The target is a putative enzyme from Bacteria, and the binder is a 72-residue minibinder.

Target sequence: MNMSANLNPRPVSVSFVEMDEIVQPSDLNINGSIFGGYLMSLMDKAGGISAFKHCGVNVVTVSVDQLVFKNPAPAGTVLSVKASVNRAFHTSMEVGILVTGLKPGESKETKLCSAYITYVAIGADGRPIPVPPSLPETPEQIRRFREAEVRRSARLALAERLAAQQ

Starting binder sequence: SLKNVTKDEIFNKVKGKDLDFVFDLVEEFKDSKEIQEVLVELVKMIITNDDDEEKIKKLAKEFEELLKKLKQ

Predicted starting complex, target first:
Amino acid sequence: MNMSANLNPRPVSVSFVEMDEIVQPSDLNINGSIFGGYLMSLMDKAGGISAFKHCGVNVVTVSVDQLVFKNPAPAGTVLSVKASVNRAFHTSMEVGILVTGLKPGESKETKLCSAYITYVAIGADGRPIPVPPSLPETPEQIRRFREAEVRRSARLALAERLAAQQ
Amino acid sequence: SLKNVTKDEIFNKVKGKDLDFVFDLVEEFKDSKEIQEVLVELVKMIITNDDDEEKIKKLAKEFEELLKKLKQ
Repeated sequence: MNMSANLNPRPVSVSFVEMDEIVQPSDLNINGSIFGGYLMSLMDKAGGISAFKHCGVNVVTVSVDQLVFKNPAPAGTVLSVKASVNRAFHTSMEVGILVTGLKPGESKETKLCSAYITYVAIGADGRPIPVPPSLPETPEQIRRFREAEVRRSARLALAERLAAQQ
Repeated sequence: SLKNVTKDEIFNKVKGKDLDFVFDLVEEFKDSKEIQEVLVELVKMIITNDDDEEKIKKLAKEFEELLKKLKQ
């Protein structure tokens, strides 16, 4: 297992994940729509697998950005959870996740939820370890790669500003 | 203007690892599949630290030729 020694860039396509699920009655909130915590757990699962496919080692969830719940959906909705690495940094990876749903009796999928989740690769001692850079190969992947830096910079700037208040 | 970028400008920016410059070109020429293919290769060269100057010159020349064709 020499993944930490092999830091050659890896194509974004290596990190593609698609998971299908069916919404059960036990997954609903009091209003009869998908419970937000359920959606978040699916997104973190898909995102973690995507990050693992990129770097080949265990990862931990560090932050979630721009989590947006767009539409409700009832039990029986077939979910598609899609994830891929937008950008790898030194020890971290931003994964973009989109959940769509096909509701019973409908022919079109609807966007239900999206987020960007940052994962950090960890070694056997639990410390962060380097990951390979991601290699975008399409214009859309390049756009996501570029936008990931914007989100990271904003997160770091906010943390710095809050720390300076002390 | 990004619509008047020369092969020498591309070479210098890619040699200098100016990823943002190439990203701006990708956005500017998003409707041209041929130009996009060249720009993606330049992005890949920067990310992989591929310093093959002859390859950069070839891609920069190809970009300039495609840009000229696009303006006709």

Everything below, structures and outcomes alike, reflects how a structure prediction model sees the interface, not a lab measurement.

### I47L

The first variant carried one substitution, I47L in binder helix 3, and was a better predicted binder than the starting design, so it became the current lead. I47 had rested against target residues L135, P136 and F145, and L47 touched the same three. Both side chains are greasy and equal in size, differing only in branching, so the contacts don't explain the gain. A better fit of leucine's shape is possible, but that is a guess.

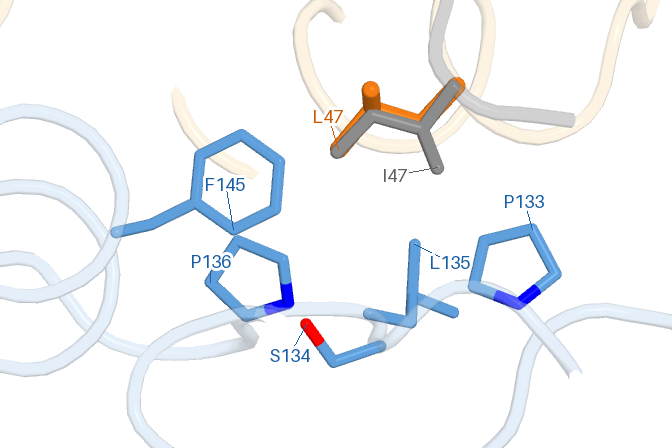
Close-up of I47L, with the old side chain in gray, the new one in orange and target residues P133, S134, L135, P136 and F145 in blue. Each close-up shows one of several predicted models, with close polar atoms joined by dashes; only those that persist from model to model count as bonds in the text.

### T48S

T48S, one position further along helix 3, gave a poorer predicted binder, and the I47L design stayed in the lead. T48 had touched P9 and L135 on the target; S48 kept only P9. Serine lacks threonine's methyl group, which probably cost some nonpolar contact. Nearby, binder L47 also lost P136 and F145, while D20 gained a salt bridge with R146 that didn't make up the difference.

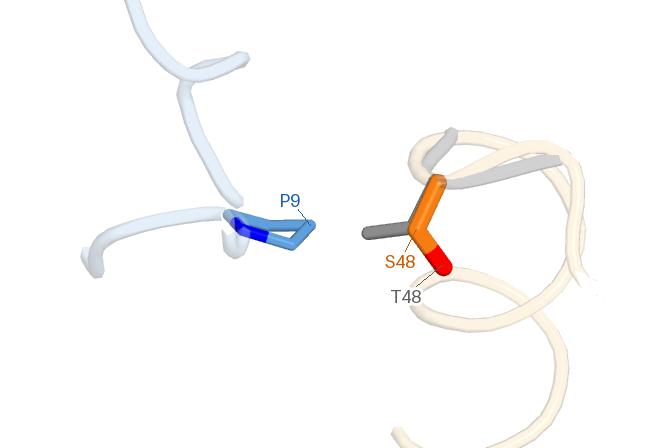
Close-up of T48S, with the old binder laid onto the new pose and target residue P9 drawn.

### Q36H

Q36H, also in helix 3, underperformed the current lead in silico by a wide margin and was dropped. Q36 had lain against target P139. H36 lost that contact and made only a marginal one with E137. Binder V43 also came away from I142, and L47 from F145. The likely problem is that histidine gave up one contact without securing another, while the greasy contacts around it thinned.

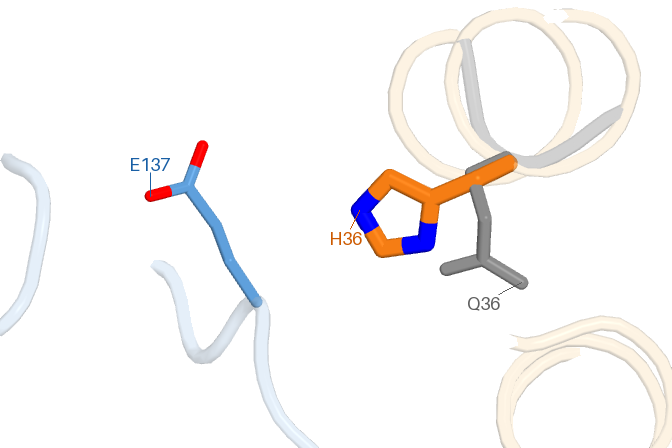
Close-up of Q36H, with the old binder laid onto the new pose and target residue E137 drawn.

### E37K

With E37K, predicted affinity decreased sharply, and the lead did not change. E37 sits in helix 3 but had no steady contact with the target, and the model could not place the variant with confidence. The substitution swaps a negative charge for a positive one, yet the contacts don't show why that should matter so much here.

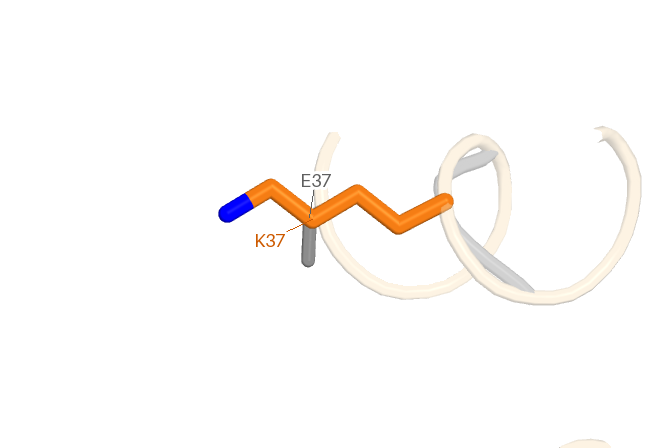
Close-up of E37K, with the variant laid onto the earlier design's pose and no target residue close enough to be drawn.

### E27I

E27I, in helix 2, was a poorer predicted binder than the current lead, which was kept. E27 had no steady target contact, whereas I27 reached P139 and I142, a sensible match of greasy side chain to greasy surface. But the whole pose shifted: Q36 lost P139, V40 lost E137 and V43 lost I142. The new contacts probably failed to repay the lost ones, even with D20 now bonded to R146.

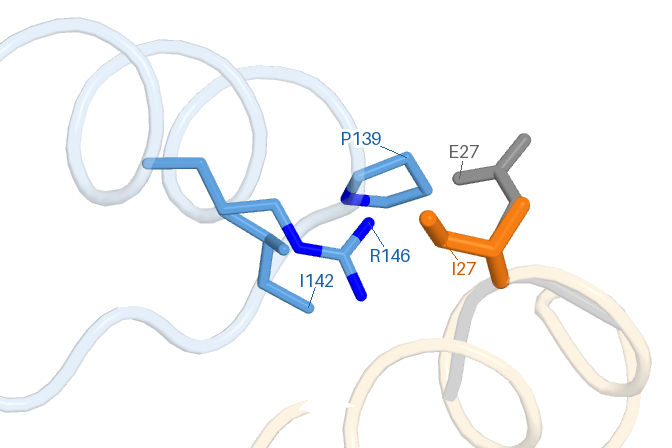
Close-up of E27I, with the old binder laid onto the new pose and target residues P139, I142 and R146 drawn.

### F23W

F23W, in helix 2, was far poorer in silico, so F23 stayed. This phenylalanine had rested against I142, F145 and R146 of the target. Tryptophan is also aromatic but bulkier, and the model found no placement it trusted. The extra size may simply not fit.

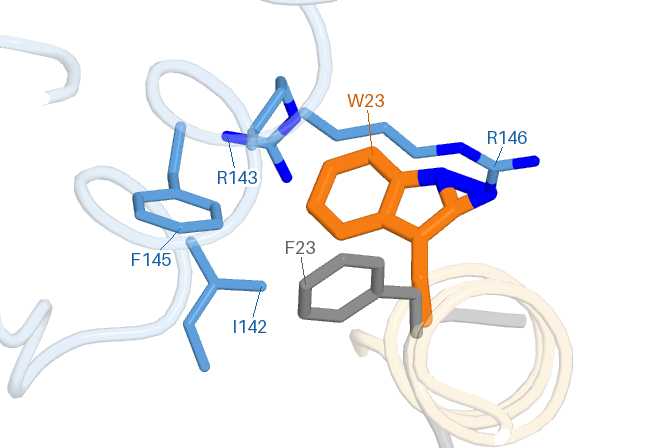
Close-up of F23W, with target residues I142, R143, F145 and R146 drawn.

### V26Y

V26Y, one helical turn along from F23, caused a large drop in predicted affinity and was not carried forward. V26 had touched P139 and I142. Y26 kept I142 and its side chain formed a hydrogen bond to the backbone of E137, but Q36 lost P139 and K44 lost its salt bridge with E137. The larger side chain probably disturbed its neighbors more than its new bond helped.

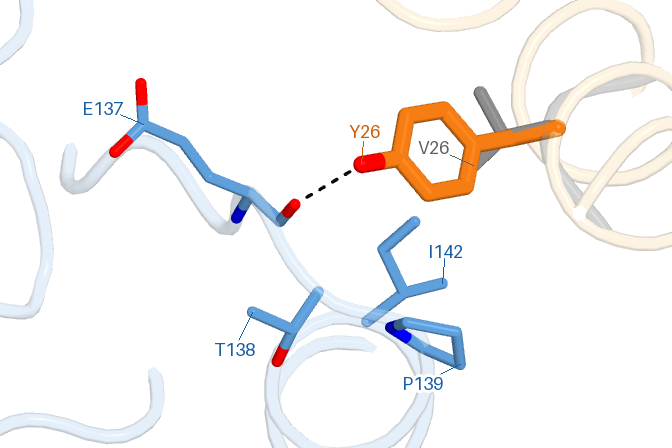
Close-up of V26Y, with the old binder laid onto the new pose and target residues E137, T138, P139 and I142 drawn.

### F23R

F23R strongly underperformed the current lead in silico, which again kept F23. The substitution replaced a greasy ring with a positive charge beside I142, F145 and the target's own positively charged R146. Repulsion from R146 and the loss of nonpolar contact are both plausible reasons why no reliable pose emerged.

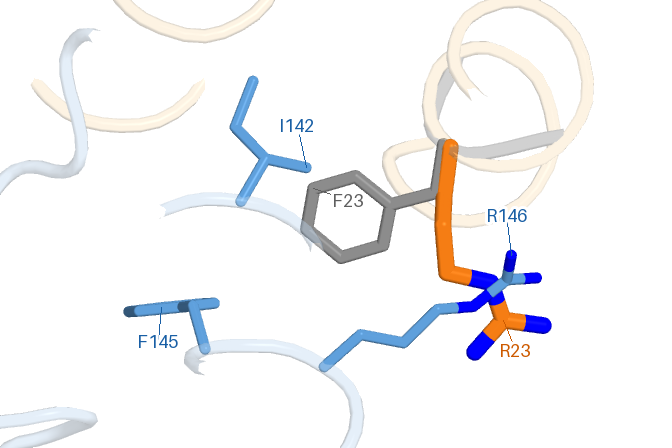
Close-up of F23R, with the variant laid onto the earlier design's pose and target residues I142, F145 and R146 drawn.

### K44V

K44V, in helix 3, was a much poorer predicted binder, and the lead was unchanged. K44 had rested against L135 and E137 and formed a salt bridge with E137. V44 held on to L135 only, and L47 lost F145. Valine carries no charge to pair with E137, which likely accounts for part of the fall.

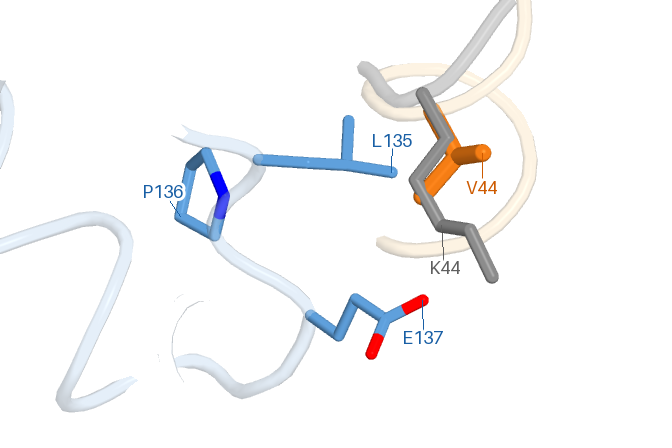
Close-up of K44V, with target residues L135, P136 and E137 drawn.

### D20L, Q36V and K44A

This variant combined D20L, Q36V and K44A, and its predicted affinity was far lower than the current lead's, so none was kept. D20 had only a slight contact with R146, Q36 touched P139, and K44 paired with E137. All three became nonpolar, and the confident pose was lost. Losing K44's charge probably contributed, given the K44V result, but the shares of D20L and Q36V can't be separated.

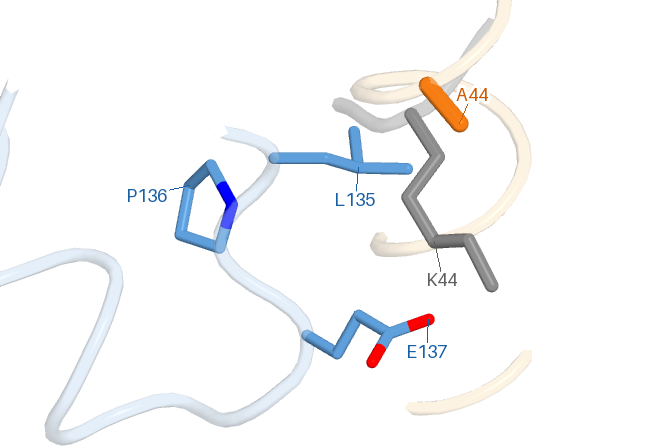
Close-up of K44A, with target residues L135, P136 and E137 drawn.

### L47K

L47K fell far behind the current lead in silico, and L47 was retained. The leucine had been surrounded by L135, P136 and F145, all nonpolar. Lysine would put a charge there with no obvious partner among them, a likely reason that the model lost confidence in the pose.

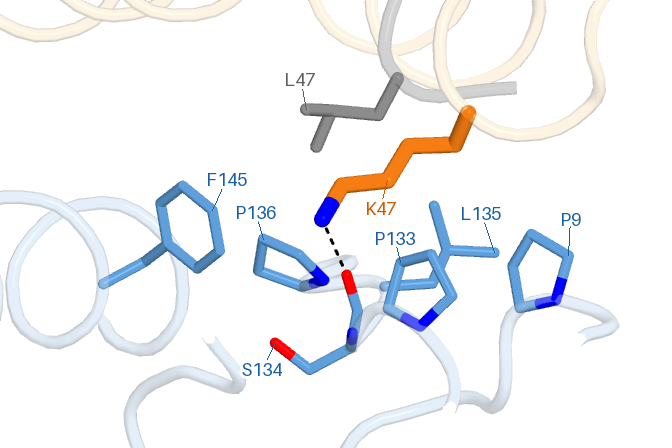
Close-up of L47K, with target residues P9, P133, S134, L135, P136 and F145 drawn.

### E27I, K30N and T48S

Combining E27I, K30N and T48S gave a better predicted binder, which became the current lead. I27 touched P139 and I142, N30 in the binder's loop gained P139, and S48 kept P9 but not L135. The pose shifted: L19 met F145, and D20 formed a salt bridge with R146 plus a hydrogen bond from its own backbone. Q36, V43 and K44 each lost a contact. E27I and T48S had each done worse alone, so the gain depends on the combination or on K30N, which was never tested by itself.

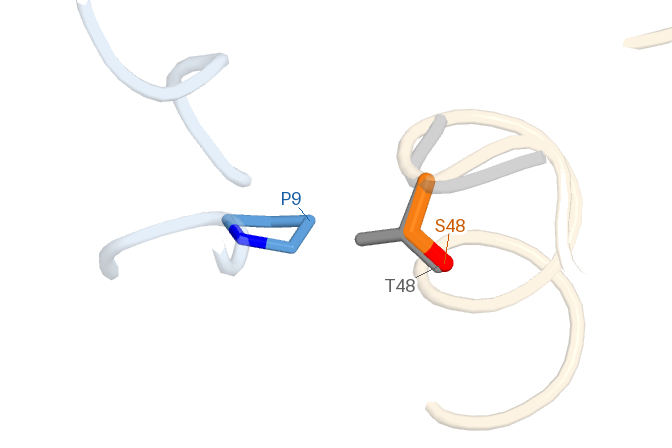
Close-up of T48S from the triple variant, with the old binder laid onto the new pose and target residue P9 drawn.

### L47P

L47P, tried on the new lead, was a far poorer predicted binder and was rejected. In this pose L47 touched P9, P133 and L135. Proline is nonpolar too, but it disrupts helices, and position 47 lies within one. That probably explains why no dependable pose was found.

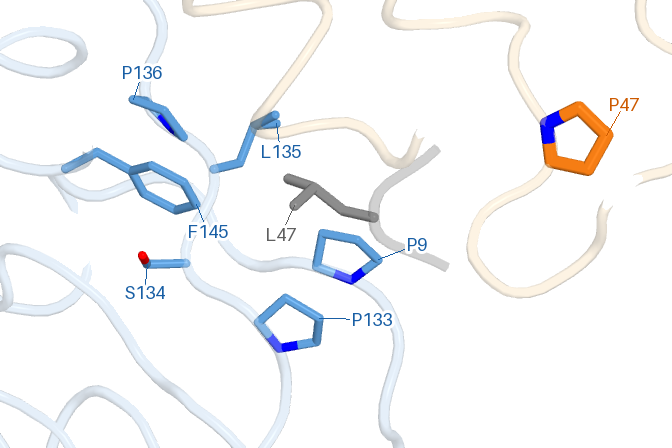
Close-up of L47P, with the variant laid onto the earlier design's pose and target residues P9, P133, S134, L135, P136 and F145 drawn.

### V26Y, N30Q and L47V

The variant with V26Y, N30Q and L47V also saw its predicted affinity drop steeply, leaving the lead in place. V26 had touched I142, N30 had touched P139, and L47 had touched P9, P133 and L135; no confident pose survived to show what replaced them. V26Y had already failed alone on the earlier lead, so it is a suspect, but N30Q and L47V can't be judged separately.

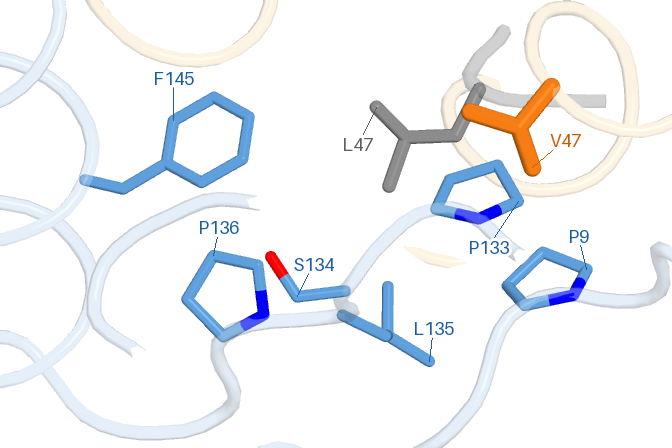
Close-up of L47V, with target residues P9, P133, S134, L135, P136 and F145 drawn.

### D24L

D24L, in helix 2, was much the poorer predicted binder, and D24 stayed. The aspartate had formed a salt bridge with R146; L24 had no steady target contact. D20's backbone hydrogen bond to R146 disappeared, and L47 and S48 both left P9. Losing the negative charge opposite R146 is the likeliest cause.

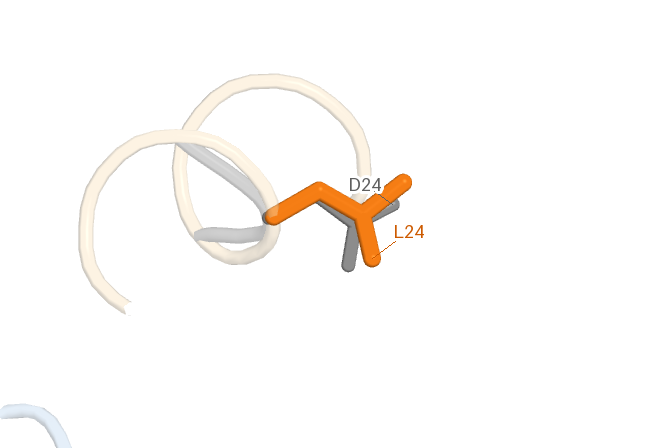
Close-up of D24L, with the old binder laid onto the new pose and no target residue close enough to be drawn.

### Q36H on the newer lead

Q36H, repeated on the newer lead, this time outperformed it in silico and was carried forward. Here the side chain of Q36 already formed a hydrogen bond to the backbone of E137. H36 kept that bond and also rested against E137. The added contact may explain the gain, and the shifted pose may explain why the same substitution had failed before.

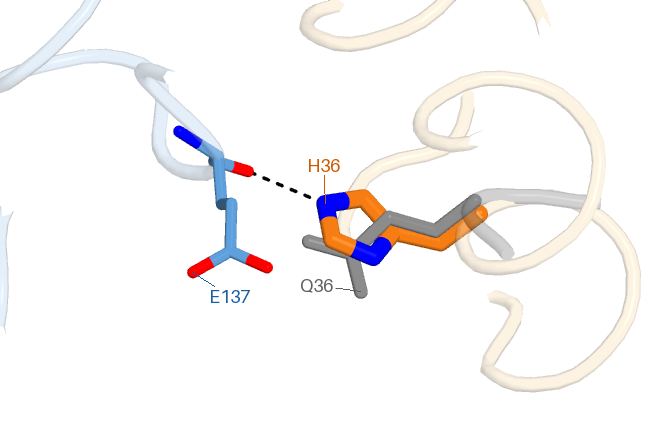
Close-up of Q36H on the newer lead, with target residue E137 drawn.

### The final design

The overall best was this last variant, carrying E27I, K30N, Q36H, I47L and T48S. It was a far better predicted binder than the starting design, with a confident predicted interface.

Final binder sequence: SLKNVTKDEIFNKVKGKDLDFVFDLVIEFNDSKEIHEVLVELVKMILSNDDDEEKIKKLAKEFEELLKKLKQ

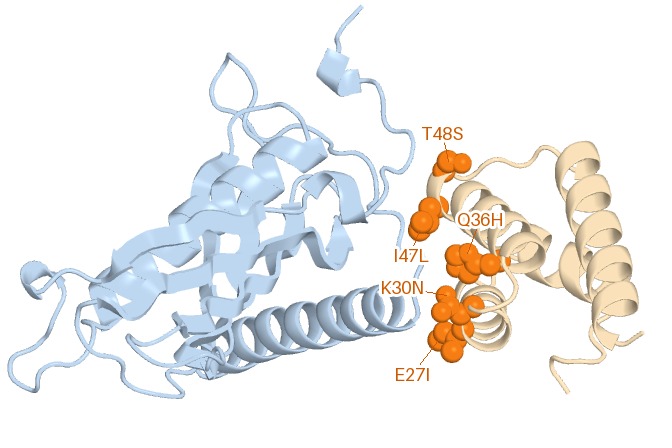
The whole final complex, with the target in pale blue, the binder in pale orange and the side chains that differ from the start as orange spheres.

### What this target wants from a binder

The predictions favor a greasy center with charges placed around it. Position 23 wants phenylalanine against I142, F145 and R146; both a larger aromatic and a positive charge failed there. Position 26 wants a small nonpolar side chain such as valine, not tyrosine. Position 47 wants leucine near P9, P133 and L135; isoleucine was weaker, while lysine and proline failed.

R146 calls for a negative charge, clearly at D24 and perhaps at D20, which was changed only alongside others. K44 is worth keeping: valine failed there, although the lysine's salt bridge with E137 is absent from the final pose.

Other positions depend on context. H36 helped only after the pose had shifted, and I27, N30 and S48 earned their place as a group. Avoid judging such substitutions from a single background, and don't assume that a residue without target contacts is free to change, as E37K showed.